# Reading a nanobody interface against a bacterial AraC-type domain

The target is a bacterial protein containing an AraC-type arabinose-binding/dimerisation domain.

Its sequence, possibly a single domain of the protein: MKVIDTKSQIAFTSEAKNSFIIFDSDQARLAMFCSEAGQGVKKCRSNSRVIMTVLEGKGIFLTDDKEVEGGPGSIIIWEPGESHGYIAKTRLVFVATIAPRP

The site consists of strands and neighbouring loops. The target offers backbone hydrogen bonds at Gly40 and Lys42, a hydrophobic patch around Ile60 and Ile87, and charged side chains including Glu15, Lys42 and Glu67.

The starting binder, a 123-residue nanobody: QVQLQESGGGLVQPGGSLRLSCAASGFTFSDYTMYWVRQAPEKGLEWVSTILDDDGSAYYKDSVKGRFTVSRDNAKNTLYLQMNSLKPEDAAQYYCAKSIDDNGTLNLSKESRGQGTQVTVSS

Predicted starting complex, target first:
Amino acid sequence: MKVIDTKSQIAFTSEAKNSFIIFDSDQARLAMFCSEAGQGVKKCRSNSRVIMTVLEGKGIFLTDDKEVEGGPGSIIIWEPGESHGYIAKTRLVFVATIAPRP
Amino acid sequence: QVQLQESGGGLVQPGGSLRLSCAASGFTFSDYTMYWVRQAPEKGLEWVSTILDDDGSAYYKDSVKGRFTVSRDNAKNTLYLQMNSLKPEDAAQYYCAKSIDDNGTLNLSKESRGQGTQVTVSS
């Protein structure tokens, strides 16, 4: 069993979103994402399922043909092969779960 | 070398309009996501708007959505911000900014911006 306190992992940079792995295995990778407003990642594709769990702030979460706003408590789930991306609208913190590991 | 030059600022009354321009050179403008940011006195730099390089999709800070429109003209290497229904809280130095790289990461560098143009809103 492993326990990770996400609050102690929060870290931002002024120039880019800050992302780092907090758990890594063949079955799943968890990465912390910390973005200032305007930062993000353009749409890309993965063969893995991508899940983003919002802890703080607001963001716009992107798919091929739509976008949705998410805030604290939102869980955004993409299908394998679906385009995924985001733009932070405020200071934004989420955990990305990628399964299986890419 | 990257150069960004903002223009079009000025003094307007509340409810007025301004159109800001940003002339870009020294890089392949069409390959980069572009941003508008602003700084009011005694405040930090604040994100206003993003326009993507790939499909031209535009995103806005909630407080300006519906009032501001970002656009780009890749043939003229120029970024625009149409500002309507201006409010006193919109008064700031406005800067355009280029993403740090073109690899799909939306990196907003506070150091990769022009000199700015002043927008003043007074009754």

Numbering runs sequentially along each chain and follows no antibody scheme. Every structure and binding effect described here is computed, not measured. Each trial modifies the baseline, the best design so far.

## Trial 1: p.Leu108Trp

Q: Is the p.Leu108Trp variant likely to gain or lose affinity for the target?

A: It is predicted to gain. In the binder's CDR3, Leu108 makes a backbone hydrogen bond with target Glu15, whereas tryptophan only grazes target Ser14, Glu15 and Ala37. The larger ring may cover more surface, but these light contacts do not clearly explain the gain. Trp108 enters the baseline.

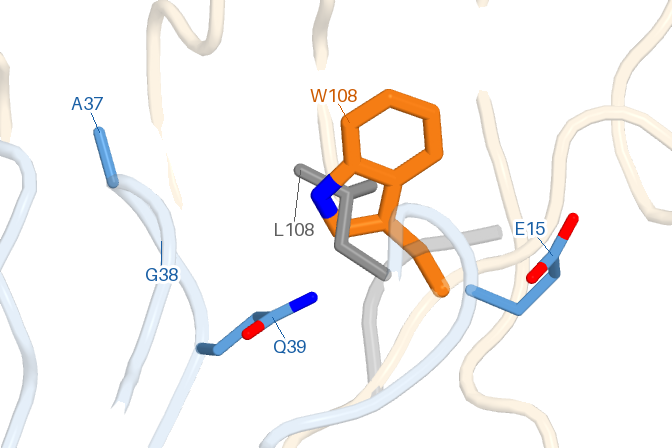
The p.Leu108Trp site, with the old side chain gray, the new one orange, and target Glu15, Ala37, Gly38 and Gln39 blue. Only one of the repeated predictions is pictured each time, with dashes for its possible hydrogen bonds; only those that persist from model to model count as bonds in the text.

## Trial 2: p.Ser99Asp

Q: Can you tell me whether p.Ser99Asp improves affinity?

A: Yes, predicted affinity improves. Neither residue at this CDR3 position keeps a steady hold on the target, so direct contacts offer no explanation. Longer-range attraction to target Lys42 is one possibility. Asp99 is carried forward.

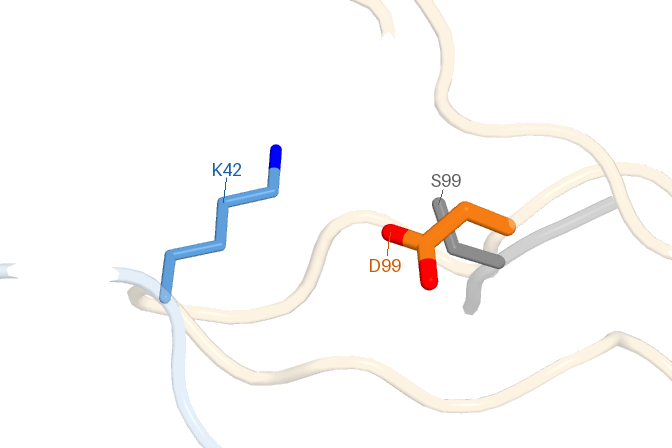
The p.Ser99Asp mutation with target Lys42.

## Trial 3: p.Tyr59Pro/p.Asn107Phe

Q: Is binding lower or higher after p.Tyr59Pro/p.Asn107Phe?

A: Far lower, by prediction. In the baseline, CDR2 Tyr59 lies against target Ile60, Leu62, Glu67 and Ile87, while CDR3 Asn107 hydrogen-bonds to target Gln39 and the Glu15 backbone. The variant cannot be placed reliably on the target. Proline removes the aromatic ring and may distort the backbone, though either mutation could contribute. The baseline stands.

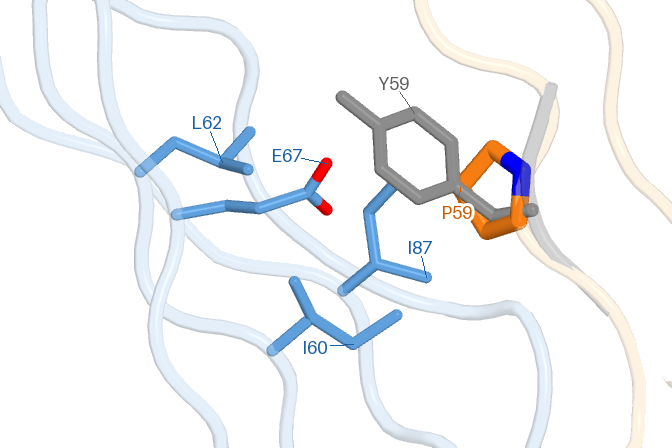
The p.Tyr59Pro mutation overlaid on the baseline pose, with target Ile60, Leu62, Glu67 and Ile87.

## Trial 4: p.Gly104Arg

Q: If p.Gly104Arg were the only difference from the baseline, would binding remain the same?

A: Yes, modelled binding stays about the same. This CDR3 position keeps its hydrogen bond to the backbone of target Lys42, and arginine adds contact with target Cys44 to no evident benefit. A bond between backbones can survive a change of side chain. Gly104 stays.

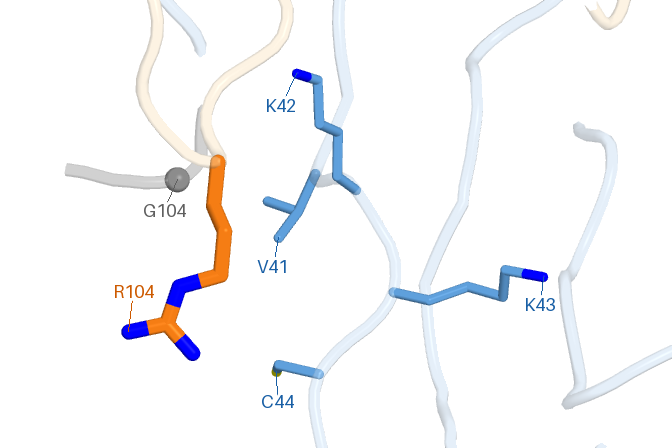
The p.Gly104Arg mutation with target Val41, Lys42, Lys43 and Cys44.

## Trial 5: p.Thr33Ser

Q: Does the p.Thr33Ser variant lose or gain affinity relative to the baseline?

A: Neither, according to the prediction. Threonine and serine at this CDR1 position both just brush target Lys42, so the lost methyl group probably does little. The baseline is unchanged.

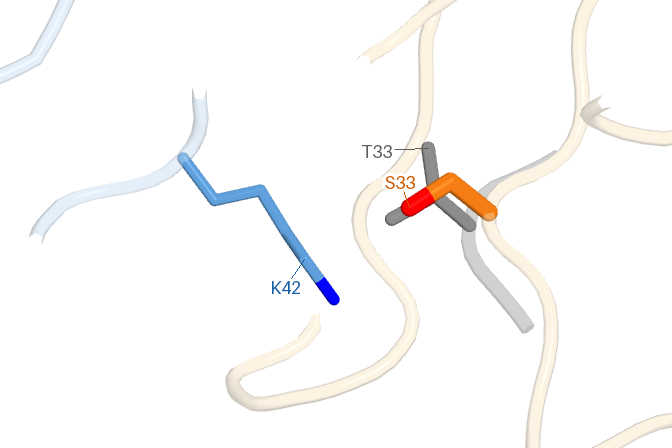
The p.Thr33Ser mutation with target Lys42.

## Trial 6: p.Asp101Glu

Q: Is p.Asp101Glu deleterious to binding?

A: No, it is predicted to be neutral. The CDR3 side chain lengthens but keeps its charge, and neither version has a lasting target contact here. Binder Asn107 gains packing against target Gln39 without apparent effect. Asp101 remains.

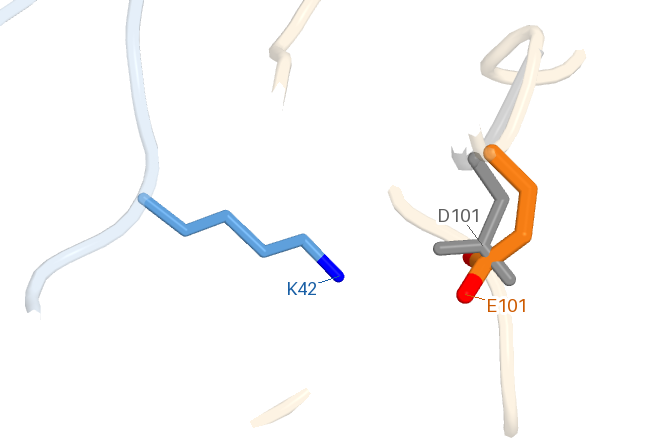
The p.Asp101Glu mutation with target Lys42.

## Trial 7: p.Gly104Ile/p.Asn107His

Q: Is p.Gly104Ile/p.Asn107His likely to bring a gain or a loss of affinity?

A: A loss is predicted. The binder adopts another pose, giving up the hydrogen bonds its Gly104 and Asn107 make to target Lys42, Glu15 and Gln39. Its Ile104 now meets target Phe33, Val41, Met52, His84 and Tyr86, and its His107 meets target Pro102. Branched isoleucine may suit the original loop poorly, but the mutations are not tested separately. Neither is kept.

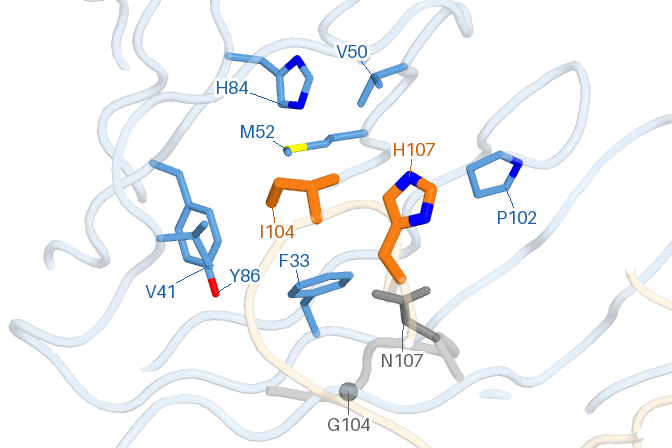
An overlay for p.Gly104Ile/p.Asn107His, with target residues including Phe33, Met52, Tyr86 and Pro102.

## Trial 8: p.Tyr59Arg/p.Leu106Phe

Q: Would you say that p.Tyr59Arg/p.Leu106Phe improves affinity?

A: No, computed affinity drops sharply. In the baseline, binder Tyr59 covers the hydrophobic patch, and CDR3 Leu106 rests on target Gly40, Val41, Lys42 and Ile87. No trustworthy arrangement emerges for the variant. Placing a charge on the patch is a plausible cause, although phenylalanine may share the blame. Both are set aside.

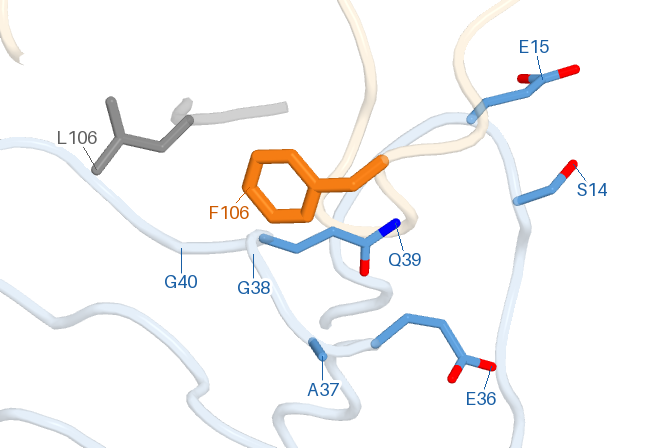
The p.Leu106Phe mutation overlaid on the baseline pose, with target Ser14, Glu15 and Glu36 through Gly40.

## Trial 9: p.Leu106Tyr/p.Asn107Gly

Q: After p.Leu106Tyr/p.Asn107Gly, is binding lower or higher?

A: Higher, the model predicts. Binder Tyr106 preserves leucine's packing and its backbone hydrogen bond to target Gly40, and also reaches target Gln39. Binder Gly107 gives up asparagine's hydrogen bonds and only skims target Glu15.

Elsewhere, binder Asp99 replaces binder Asp53 in a salt bridge with target Lys42, while binder Thr105 and Ser109 settle against target Lys17 and Glu15, respectively. Glycine's flexibility may help the loop accommodate the larger ring, but the credit belongs to the pair. Both join the baseline.

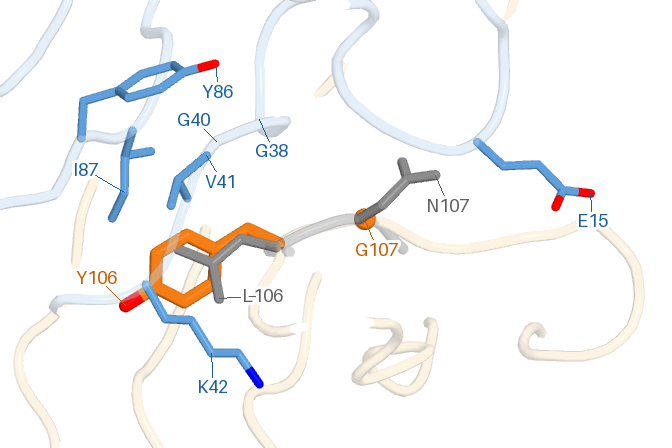
The p.Leu106Tyr/p.Asn107Gly mutations with target residues including Glu15, Gly40, Lys42 and Ile87.

## Trial 10: p.Ser109Arg

Q: With p.Ser109Arg as the only difference, would binding remain the same?

A: Yes, it is expected to hold. Arginine keeps this CDR3 position against target Glu15 and adds a salt bridge to it. The costs of shedding water and immobilising a long side chain may cancel that attraction. Ser109 stays.

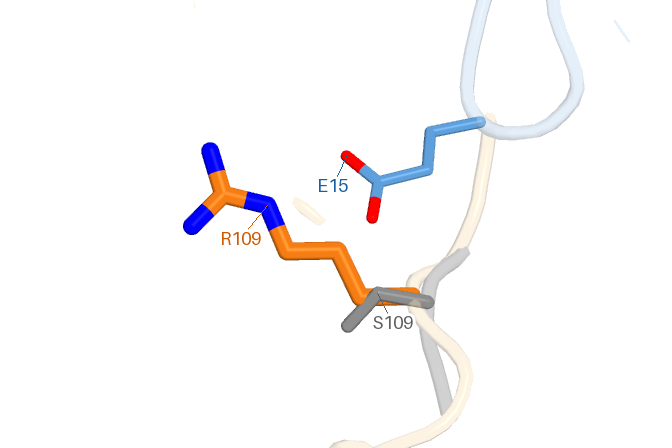
The p.Ser109Arg mutation with target Glu15.

## Trial 11: p.Tyr59His/p.Gly107Lys

Q: Can you tell me whether the p.Tyr59His/p.Gly107Lys variant loses or gains affinity?

A: It loses predicted affinity. Binder Tyr59 contacts target Ile60 and Ile87 and hydrogen-bonds to target Glu67; the smaller histidine retains only Ile87. Binder Lys107 leans on target Glu15 and Ala16, but binder Tyr106 and Ser109 lose their respective contacts with target Gln39 and Glu15. Either disturbance could matter. The baseline stands.

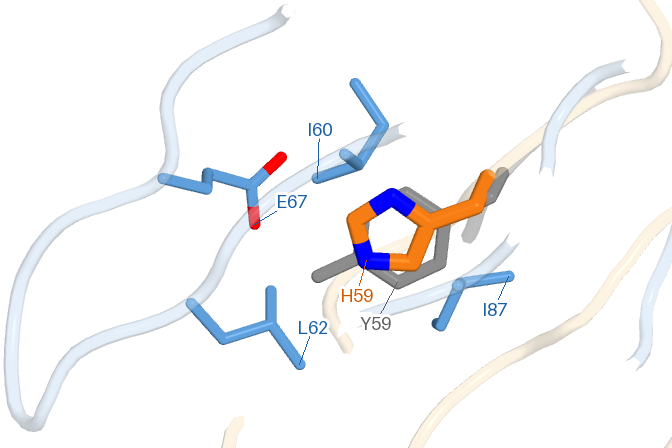
The p.Tyr59His mutation with target Ile60, Leu62, Glu67 and Ile87.

## Trial 12: p.Tyr59Arg

Q: Is p.Tyr59Arg deleterious to binding?

A: Yes, severely so in the prediction. The binder shifts pose, and its Arg59 hydrogen-bonds to the backbone of target Arg101 instead of covering the hydrophobic patch. This mutation isolates position 59, and suggests that a flexible, charged side chain cannot replace the flat ring, even with target Glu67 available. Tyr59 remains.

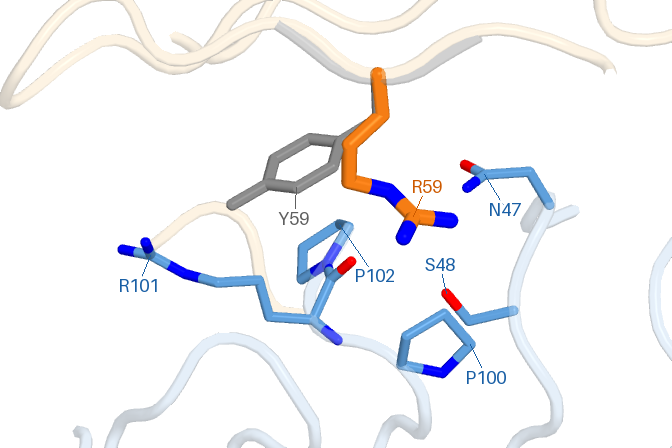
An overlay for p.Tyr59Arg, with target Asn47, Ser48, Pro100, Arg101 and Pro102.

## Trial 13: p.Asp99Trp/p.Trp108Lys

Q: Is the p.Asp99Trp/p.Trp108Lys variant likely to gain or lose affinity?

A: It is predicted to lose a great deal. Binder position 99 forfeits its salt bridge with target Lys42, and position 108 its contact with target Gly38. In an altered pose, binder Trp99 takes the surface that binder Tyr106 normally covers, while binder Lys108 meets target Thr13 and Asn18. Extensive new contacts need not mean a better design. Neither mutation is kept.

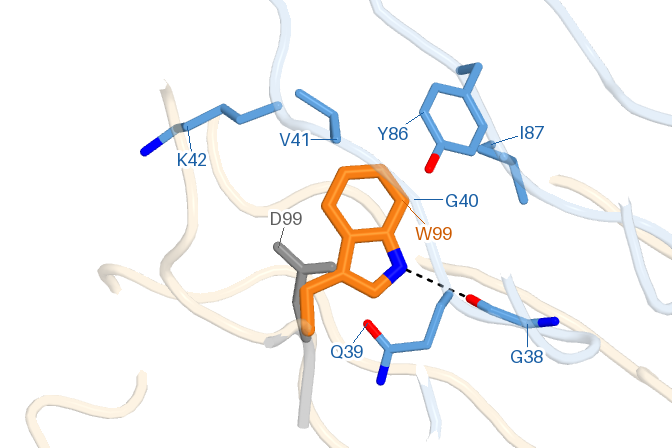
An overlay for p.Asp99Trp, with target Gly38 through Lys42, Tyr86 and Ile87.

## Trial 14: p.Tyr35Thr

Q: Does p.Tyr35Thr improve the affinity of this binder?

A: No, modelled affinity falls steeply. CDR1 Tyr35 only brushes target Gly38, and threonine has no stable contact, a difference too small to explain the result. However, target Lys42 trades binder Asp99 for binder Asp53, so the ring may help hold CDR3 in place. Tyr35 stays.

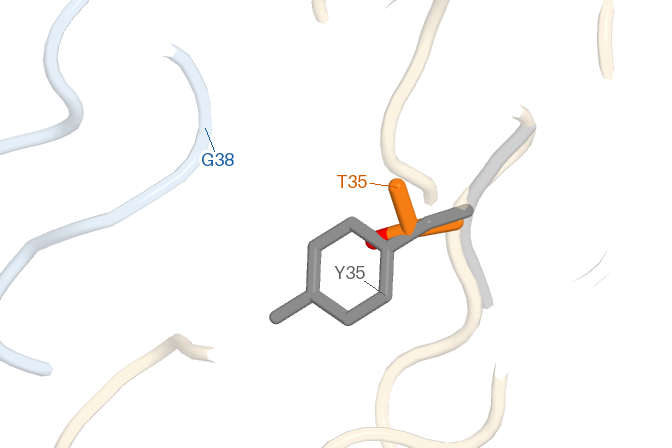
The p.Tyr35Thr mutation with target Gly38.

## Trial 15: p.Tyr35Ser/p.Trp108Tyr

Q: Is binding lower or higher after p.Tyr35Ser/p.Trp108Tyr?

A: Much lower, as computed. Both binder positions leave target Gly38 as the pose changes: serine grazes target Arg29 and Arg101, and tyrosine hydrogen-bonds to that same Arg101. This fits a structural role for binder Tyr35, though the change at 108 may contribute. The baseline is unchanged.

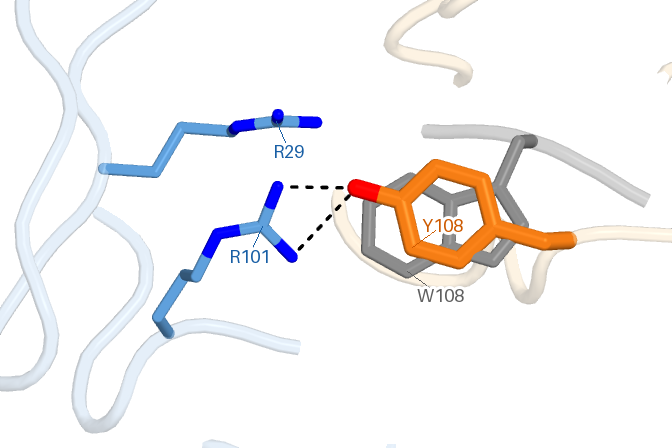
An overlay for p.Trp108Tyr, with target Arg29 and Arg101.

## Trial 16: p.Tyr59Ala/p.Asp101Asn

Q: If p.Tyr59Ala/p.Asp101Asn were the only changes, would binding remain the same?

A: No, a large decrease is predicted. Binder Ala59 scarcely reaches target Ile60 and Ile87 and loses the hydrogen bond to target Glu67. Binder Asp101, which in this baseline forms a salt bridge with target Lys42, becomes a neutral hydrogen-bond partner. Both changes plausibly weaken the interface, and neither is kept.

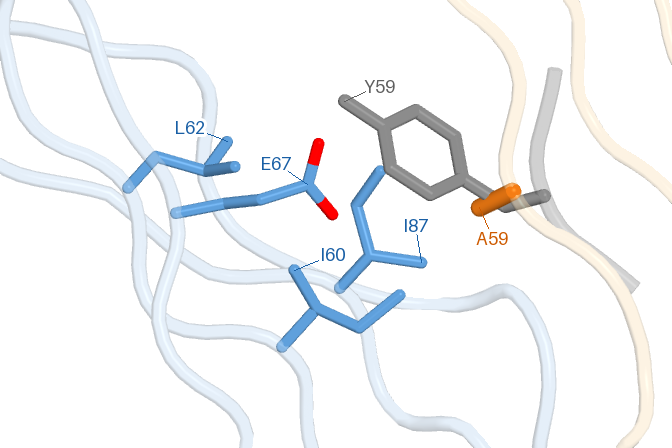
The p.Tyr59Ala mutation with target Ile60, Leu62, Glu67 and Ile87.

## Trial 17: p.Ile100Arg/p.Gly104Asn

Q: Relative to the baseline, does the p.Ile100Arg/p.Gly104Asn variant lose or gain affinity?

A: Neither gain nor loss is predicted. In CDR3, arginine lies against target Glu15 as isoleucine does, and asparagine preserves the backbone hydrogen bond with target Lys42. These interactions seem to tolerate different side chains. The baseline stands.

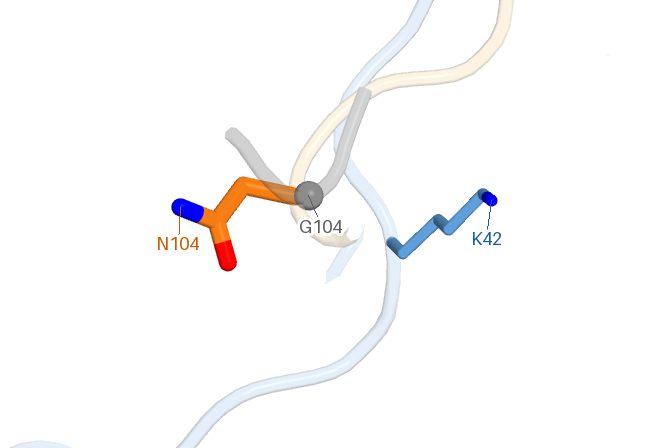
The p.Gly104Asn mutation with target Lys42.

## Trial 18: p.Tyr59Pro/p.Tyr106Arg

Q: Is p.Tyr59Pro/p.Tyr106Arg deleterious to binding?

A: Yes, it is predicted to be highly deleterious. Binder Pro59 keeps only target Ile87 of tyrosine's partners. Binder Arg106 retains the backbone bond to target Gly40 but loses target Gln39 and Ile87. The salt bridge from binder Asp99 to target Lys42 also goes, and a new one from binder Asp54 to target Lys43 apparently cannot compensate. Both mutations are set aside.

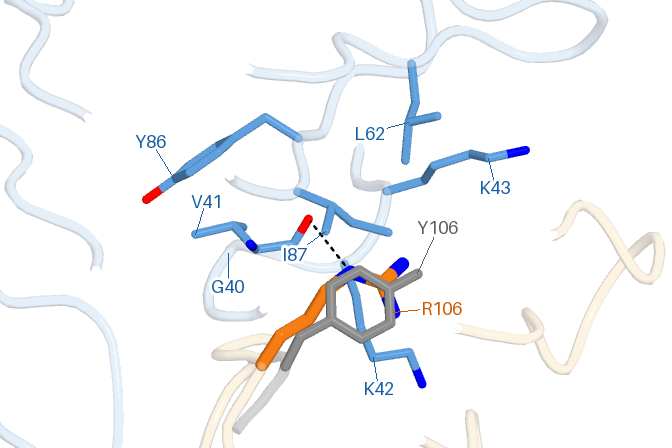
The p.Tyr106Arg mutation with target residues including Gly40, Val41, Lys42 and Ile87.

## The resulting design

The best design is the trial 9 variant, carrying p.Ser99Asp/p.Leu106Tyr/p.Asn107Gly/p.Leu108Trp. Its predicted binding is far better than that of the start, and its interface is modelled with confidence.

Its sequence: QVQLQESGGGLVQPGGSLRLSCAASGFTFSDYTMYWVRQAPEKGLEWVSTILDDDGSAYYKDSVKGRFTVSRDNAKNTLYLQMNSLKPEDAAQYYCAKDIDDNGTYGWSKESRGQGTQVTVSS

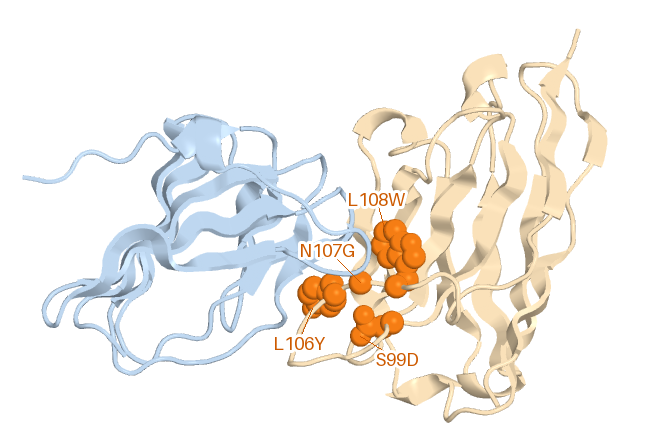
The whole complex, with the target pale blue, the binder pale orange, and side chains that differ from the start as orange spheres.

## What this target wants from a binder

The predictions favor tyrosine at binder position 59, with a ring for target Ile60 and Ile87 and a hydroxyl suited to target Glu67. In CDR3, they favor backbone pairing from positions 104 and 106 to target Lys42 and Gly40, aromatic Tyr106 together with flexible Gly107, and bulky Trp108 over target Gly38. Acidic side chains at binder positions 99 and 101 complement target Lys42.

In the framework, binder Trp47 rests on target Ala37, Gly38 and Lys89, and binder Asp62 forms salt bridges with target Lys58 and Lys89, though no trial tests either position.

The predictions disfavor every tested variant that replaces binder Tyr59 or shrinks binder Tyr35, as well as the one replacing Asp99 and Trp108 together. Binder positions 33, 100, 104 and 109 tolerate some changes, but an added contact there, even a salt bridge, brings no predicted gain.